Q: The target is a cellulose binding domain-containing protein from Nonomuraea.

Target sequence (residues unprefixed): MVQPVTLTNTSGAARTSWTVTFTLPAGHVLTGSWNAAVTVSGQTVTARNLSYNGALGPDASTAFGFQAGRPNGQTTVPSGYTCAN

Starting antibody Fv (chains H: and L:, each numbered sequentially): VH: DVQLQESGPSLVKPSQTLSLTCSVTGDSITSQSWSWIRKFPGNRLEYMGYVNDYGKAAYNPSLKSRISITRDTSKNQYYLDLNSVTTEDTATYYCANYGGVYWGQGTLVTVSA VL: DIVLTQSPATLSVTPGNSVSLSCRASQSILTILHWYQQKSHESPRLLIKYASTRASGIPSRFRGRGRGTRFRLSINSVETEDFGMYFCQQDLGRLLTFGGGTKLEIK

The two are predicted to dock like this:
Amino acid sequence: MVQPVTLTNTSGAARTSWTVTFTLPAGHVLTGSWNAAVTVSGQTVTARNLSYNGALGPDASTAFGFQAGRPNGQTTVPSGYTCAN
Amino acid sequence: DVQLQESGPSLVKPSQTLSLTCSVTGDSITSQSWSWIRKFPGNRLEYMGYVNDYGKAAYNPSLKSRISITRDTSKNQYYLDLNSVTTEDTATYYCANYGGVYWGQGTLVTVSA
Amino acid sequence: DIVLTQSPATLSVTPGNSVSLSCRASQSILTILHWYQQKSHESPRLLIKYASTRASGIPSRFRGRGRGTRFRLSINSVETEDFGMYFCQQDLGRLLTFGGGTKLEIK
Repeated sequence: MVQPVTLTNTSGAARTSWTVTFTLPAGHVLTGSWNAAVTVSGQTVTARNLSYNGALGPDASTAFGFQAGRPNGQTTVPSGYTCAN
Repeated sequence: DVQLQESGPSLVKPSQTLSLTCSVTGDSITSQSWSWIRKFPGNRLEYMGYVNDYGKAAYNPSLKSRISITRDTSKNQYYLDLNSVTTEDTATYYCANYGGVYWGQGTLVTVSA
Repeated sequence: DIVLTQSPATLSVTPGNSVSLSCRASQSILTILHWYQQKSHESPRLLIKYASTRASGIPSRFRGRGRGTRFRLSINSVETEDFGMYFCQQDLGRLLTFGGGTKLEIK
């Protein structure tokens, strides 16, 4: 699957970085990302900003995304998205 | 300091494959996604596609049947192959990181009989 | 596909005056709109990320604003080095697209 993800800074203050953690469904394997530096531990993916897209003013949005392989004949979406910034 | 440089032929005949190389220094090509973009005569830009941090590519749908973007991590290079070219593929070709911060100098490729 | 429409196609200005360039999106792209400058015989240069954030080394006379479908790039007190092409670009979707460009030329 190809999954775009949008992030919006709702904190009311400027931010300089972002981190998003999410869980891939069982049997899915990460096959790449864009606009993020990703690391994987088991089914947990941690996506962090790159040098050019971490700064977000109040109410500003950015986007990243990822690609993953999934079980044949099954559709399960990622779960447990959390943002730490 | 990240630098990108395009290389390849400046002239390609119709129906042949256009093949270009982007050499990246100052960063590993596994650190992010890397793009090919072209500028036509008349100053129109077209995004062609990218190769991601795992080596998988995504392409502009208008080019999908003719384009291939690949990489070689041992050489820190990525590549564009565009099949079955016509004169309408004459353009300046750029490599760039996905975020658009670093660009090569561009290489003019002319498609002519 | 998200279409970006830039206007005007050409903008003539005397150095020292200020200008505003327009980019409109066919659907909301939030603030995920970027501006590039390209001078003759040079590669594109990133000016503004995410509607309003200047890229490193970009002079404060360049200012971006907008959200949703309507965006503007302002250049206060245009300098001779500012003449060239200006493109907007979005990457909210999977693949990015460019606007058709505005040529900024000396009056």

All structures and effects on binding here are computed predictions, not measurements.

Suppose D to G at position H:53 and K to H at position H:56 are present. Is this a poorer binder?

A: Yes, a far poorer one is predicted. In CDR-H2, H:D53 hydrogen-bonds to the backbone and side chain of target S33, while H:K56 rests against T31. The mutant cannot be placed reliably, perhaps because glycine lacks the aspartate's bonding groups.

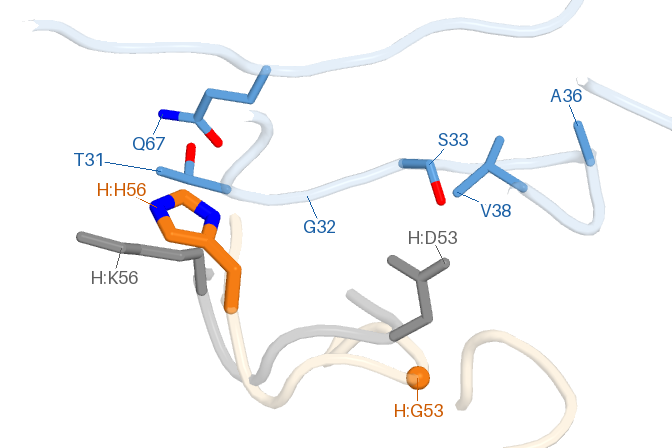
D to G at H:53 and K to H at H:56 near T31 and S33, with old side chains gray, new ones orange and target residues blue. The close-ups each come from a single predicted structure, whose polar contacts are dashed; some don't hold up in repeat predictions, and the text doesn't count them.

Q: Is binding preserved, improved or reduced following R to Q at position L:94?

A: Improved, in the prediction, making this the running best. This CDR-L3 residue keeps its contact with V2 and adds W34, while H:Y50 gains a hydrogen bond to Q67. A shorter, neutral side chain may suit the hydrophobic V2 and W34 better.

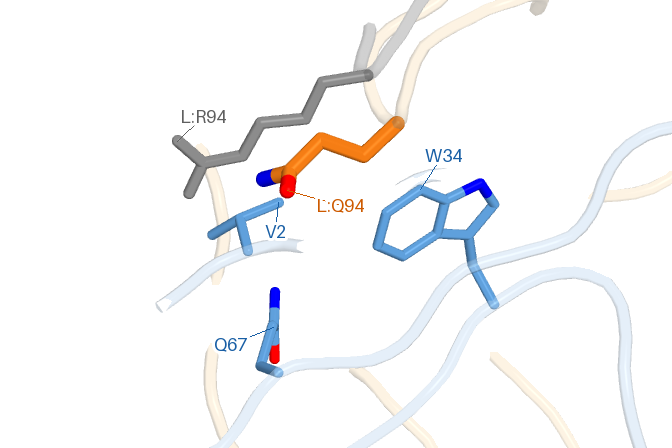
R to Q at L:94, with target V2, W34 and Q67.

Q: Do Y to I at position H:98 and L to M at position L:30 bring stronger binding than the running best?

A: No, predicted binding weakens sharply. H:Y98 in CDR-H3 lies against W34 and N35, and L:L30 in CDR-L1 against T6 and S61. The new contacts are uncertain, but losing an aromatic neighbor for W34 may be costly.

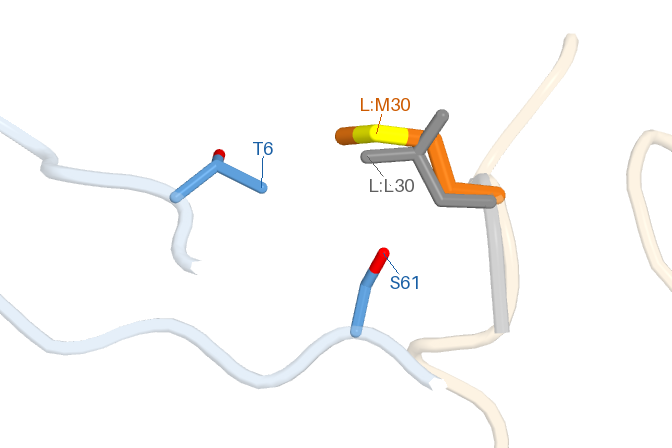
L to M at L:30, overlaid on the earlier pose beside target T6 and S61.

Q: Suppose the binder carries T to F at position L:31 and I to F at position L:32. Does it bind more poorly?

A: Yes, much more poorly, by prediction. In CDR-L1, L:T31 touches A60 and hydrogen-bonds to the S61 backbone, while L:I32 covers S61, T62 and A63. No dependable arrangement emerges; two rings may crowd this strand.

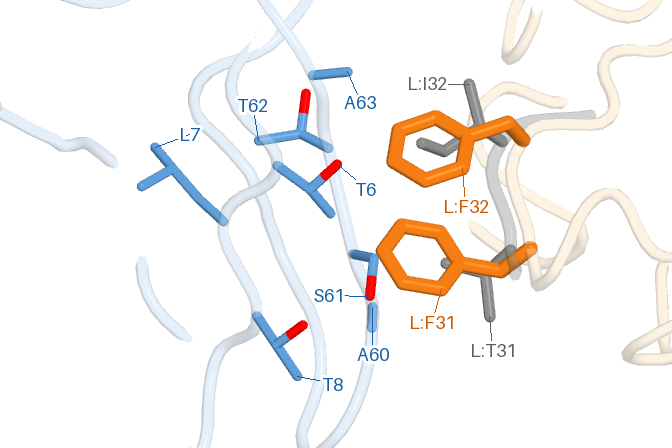
T to F at L:31 and I to F at L:32, overlaid on the earlier pose along target A60 to A63.

Q: How does binding fare following D to P at position H:53 and G to N at position H:99?

A: Computed binding is greatly reduced, leaving the mutant's placement unclear. Proline cannot reproduce the aspartate's hydrogen bonds to S33, and asparagine adds bulk where H:G99 only grazes Y52. Either could be responsible.

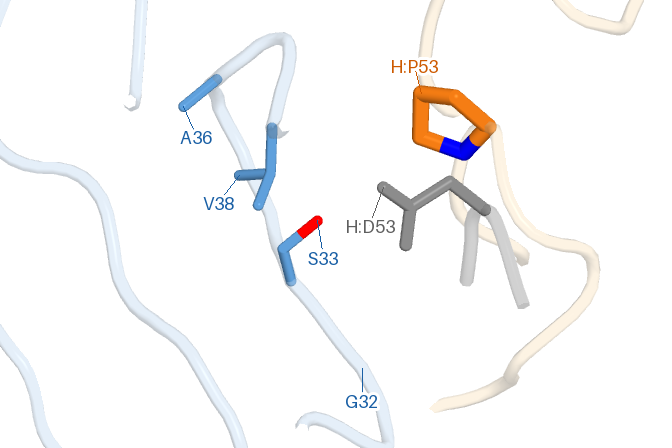
D to P at H:53, with target G32, S33 and A36.

Q: Do K to N at position H:56 and I to V at position L:32 strengthen binding?

A: Yes, stronger binding is predicted, and both join the running best. H:K56 only brushes T31 and Q67, whereas H:N56 hydrogen-bonds to the backbone of target T31. The smaller L:V32 still covers S61 to A63. The new bond plausibly helps, though neither substitution is tested alone.

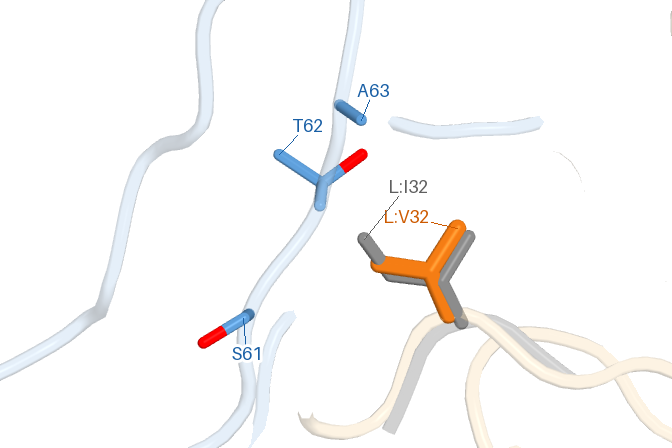
I to V at L:32, with target S61, T62 and A63.

Q: With Y to T at position H:50 and T to D at position L:31, is the binder poorer?

A: Yes, far poorer in the model, with no trustworthy complex. The ring against W34 disappears, and a negative charge arrives where L:T31 bonds to the S61 backbone, possibly too near target D59.

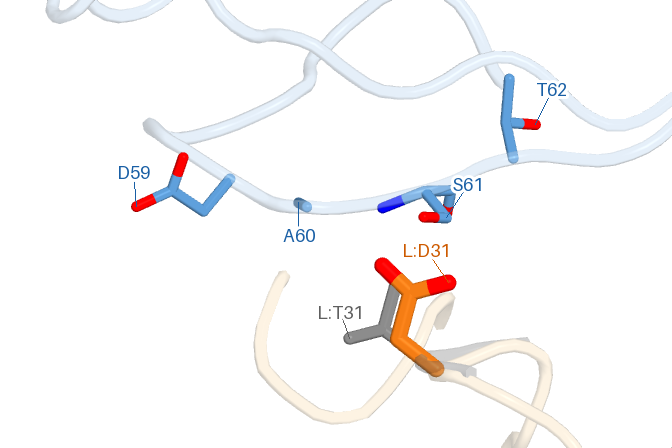
T to D at L:31, overlaid on the earlier pose near target D59 and S61.

Q: Is binding preserved, improved or reduced after Y to F at position H:54 and T to L at position L:31?

A: Severely reduced, the prediction says. H:Y54 lies over target L30, T31 and G32, and L:T31 bonds to S61. Both substitutions remove a hydroxyl, but without reliable new contacts, this mutant cannot show which matters.

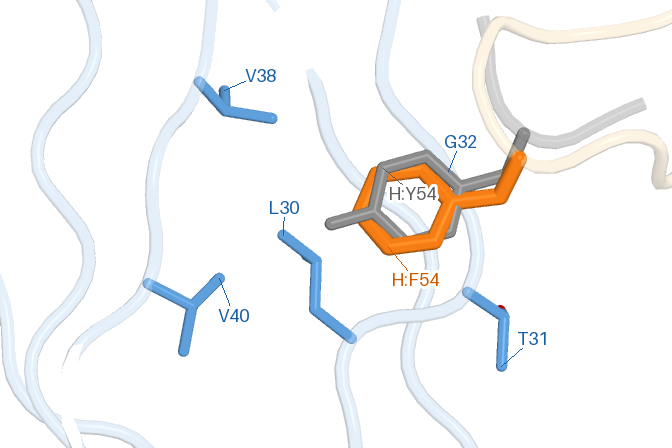
Y to F at H:54, with target L30, T31 and G32.

Q: Does pairing S to E at position H:33 with Y to F at position H:54 give stronger binding?

A: No, modelled binding falls steeply, and the geometry is unresolved. Phenylalanine retains a ring, but glutamate may be too long for the spot where H:S33, in CDR-H1, hydrogen-bonds to the backbone of target S33.

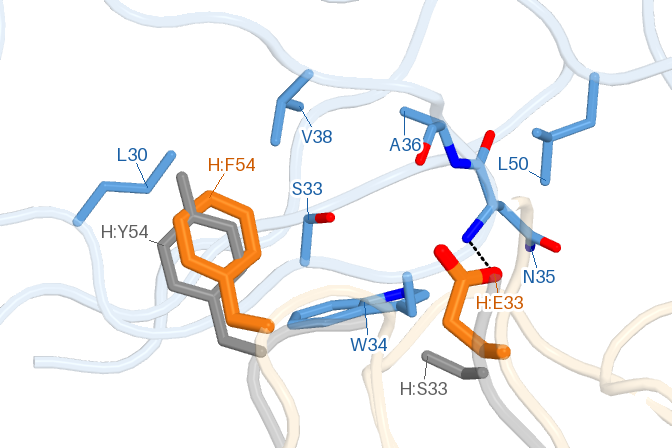
S to E at H:33 and Y to F at H:54, with target L30, S33 and W34.

Q: Suppose Y to G at position H:54 accompanies Q to V at position L:94. Is that a poorer binder?

A: Yes, a much poorer one is expected. Glycine removes the ring covering target L30 to G32, and valine may not reach V2 and W34 as glutamine does. Where the mutant sits is uncertain.

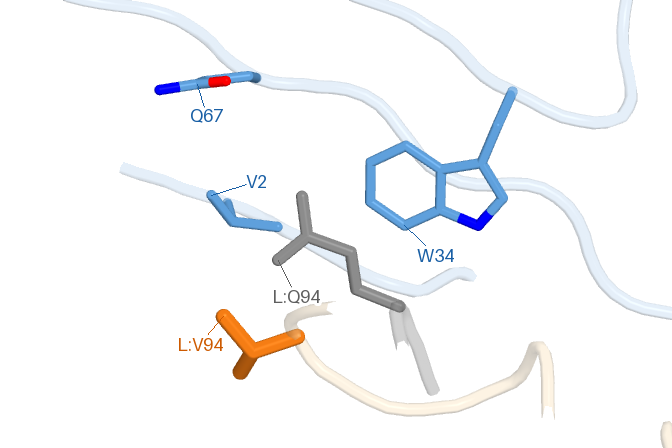
Q to V at L:94, with target V2, W34 and Q67.

Q: What happens to binding following Y to M at position H:98 and T to S at position L:31?

A: It is predicted to drop heavily, with no clear binding arrangement. Serine keeps a hydroxyl that might still bond to S61, so suspicion leans toward losing the ring against W34 and N35.

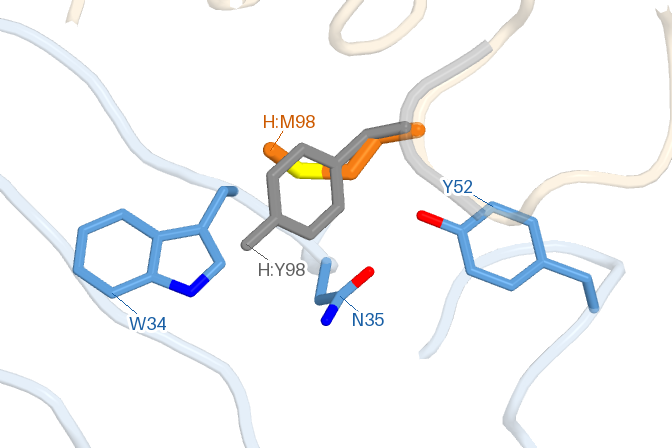
Y to M at H:98, overlaid on the earlier pose beside target W34, N35 and Y52.

Q: Do N to Y at position H:56 and L to I at position L:92 improve on the running best?

A: No, computed binding weakens greatly. H:Y56 touches target T31 without the asparagine's backbone hydrogen bond, and H:D53 loses its packing against S33. L:I92 settles against T6, where leucine skims P4, T6 and A63. The CDR-H2 losses may outweigh that closer contact.

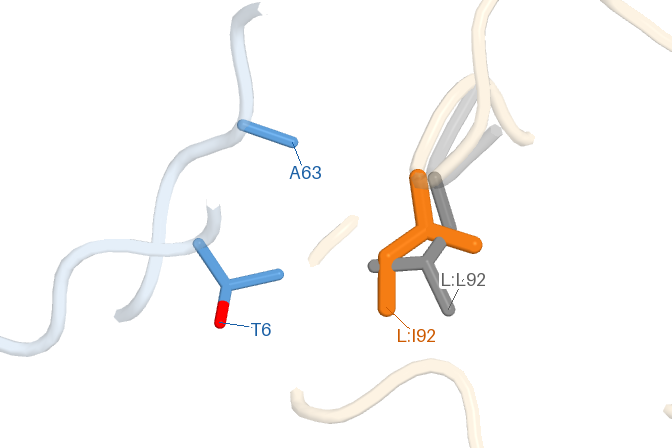
L to I at L:92, with target T6 and A63.

Q: Given S to I at position H:33 and Y to N at position H:98, does the binder become poorer?

A: Yes, far poorer by prediction. Isoleucine has no hydroxyl to offer the backbone of target S33, and asparagine no ring for W34 and N35. Both losses could matter, though the new contacts are undetermined.

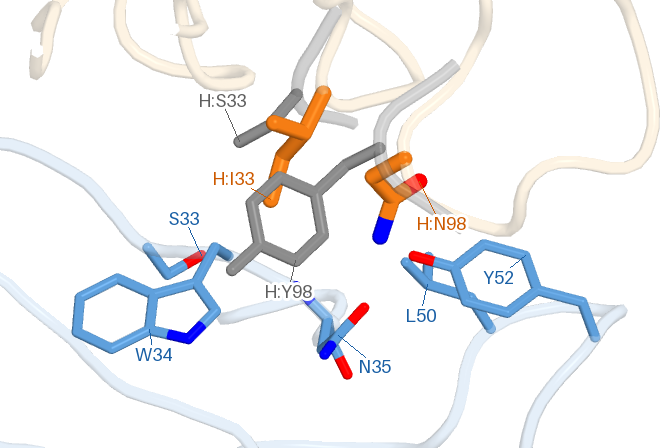
S to I at H:33 and Y to N at H:98, overlaid on the earlier pose near target S33, W34 and N35.

Q: Is binding preserved, improved or reduced with N to M at position H:56 and Q to R at position L:94?

A: Greatly reduced in the model, which finds no convincing placement. Methionine lacks the amide that bonds to target T31, and restoring arginine presumably undoes the gain beside V2 and W34.

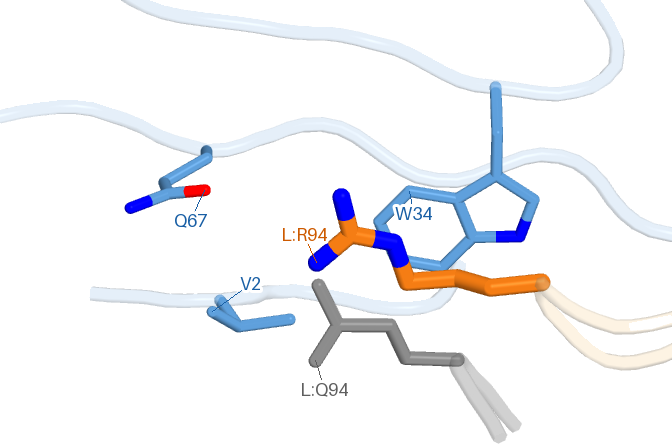
Q to R at L:94, with target V2, W34 and Q67.

Q: Does S to G at position H:33 bring about stronger binding?

A: No, predicted binding is far weaker, with no well-defined complex. This lone substitution shows the serine matters, probably through its hydrogen bond to the backbone of target S33, although glycine may also loosen the loop.

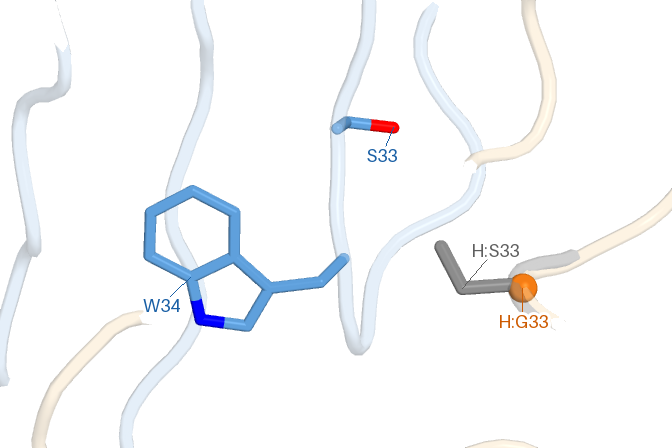
S to G at H:33, with target S33 and W34.

Q: Suppose Y to F at position H:54 and A to G at position H:57 are present. Is the binder poorer?

A: No, a better one is predicted, and both enter the running best. H:F54 keeps target L30, T31 and G32 and adds V38, suggesting this largely hydrophobic patch suits a plain ring. H:57 makes no consistent contact before or after, so contacts cannot explain any part it plays. The earlier losses with H:F54 may therefore stem from its partner substitutions.

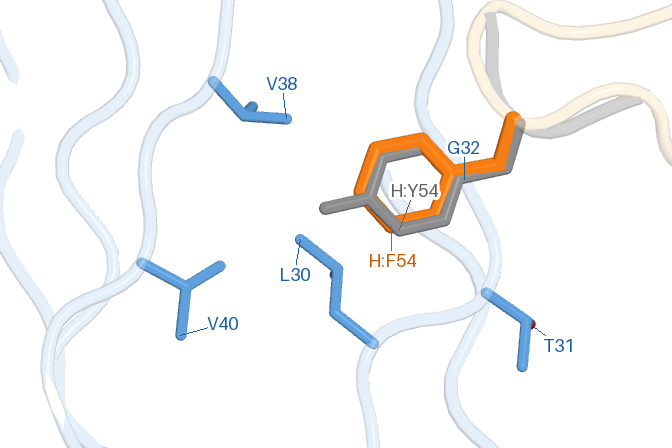
Y to F at H:54, with target L30, T31, G32 and V38.

Q: Which design is best overall?

A: The one combining Y to F at H:54, K to N at H:56, A to G at H:57, I to V at L:32 and R to Q at L:94. It is predicted to bind far better than the start, with a confidently modelled interface.

Its sequence: VH: DVQLQESGPSLVKPSQTLSLTCSVTGDSITSQSWSWIRKFPGNRLEYMGYVNDFGNGAYNPSLKSRISITRDTSKNQYYLDLNSVTTEDTATYYCANYGGVYWGQGTLVTVSA VL: DIVLTQSPATLSVTPGNSVSLSCRASQSILTVLHWYQQKSHESPRLLIKYASTRASGIPSRFRGRGRGTRFRLSINSVETEDFGMYFCQQDLGQLLTFGGGTKLEIK

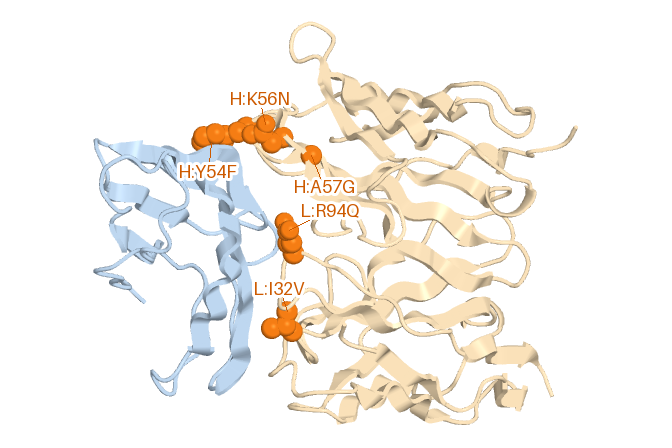
The whole final complex, with the target pale blue, the binder pale orange and side chains that differ from the start as orange spheres.

Q: What does this target want from a binder?

A: The predictions favor short polar side chains that hydrogen-bond to its strand backbones: H:S33, H:N52, H:D53 and H:N56 along target T31 to S33, and L:T31 at S61. Around these they favor aromatic rings, with H:Y50 and H:Y98 against W34 and H:F54 over target L30 and V38. Compact, hydrophobic L:V32 suits S61 to A63, and neutral L:Q94 suits V2 and W34 while bonding to Q67 in the final complex. The unvaried L:Y50, L:R67 and L:D91 add hydrogen bonds to T62, D59 and N35, respectively.

The predictions most directly disfavor glycine at H:33 and arginine at L:94. More tentatively, since the evidence comes from paired substitutions, they discourage replacing H:D53, H:N56 or L:T31, removing the rings at H:50, H:54 or H:98, and adding bulk at L:32.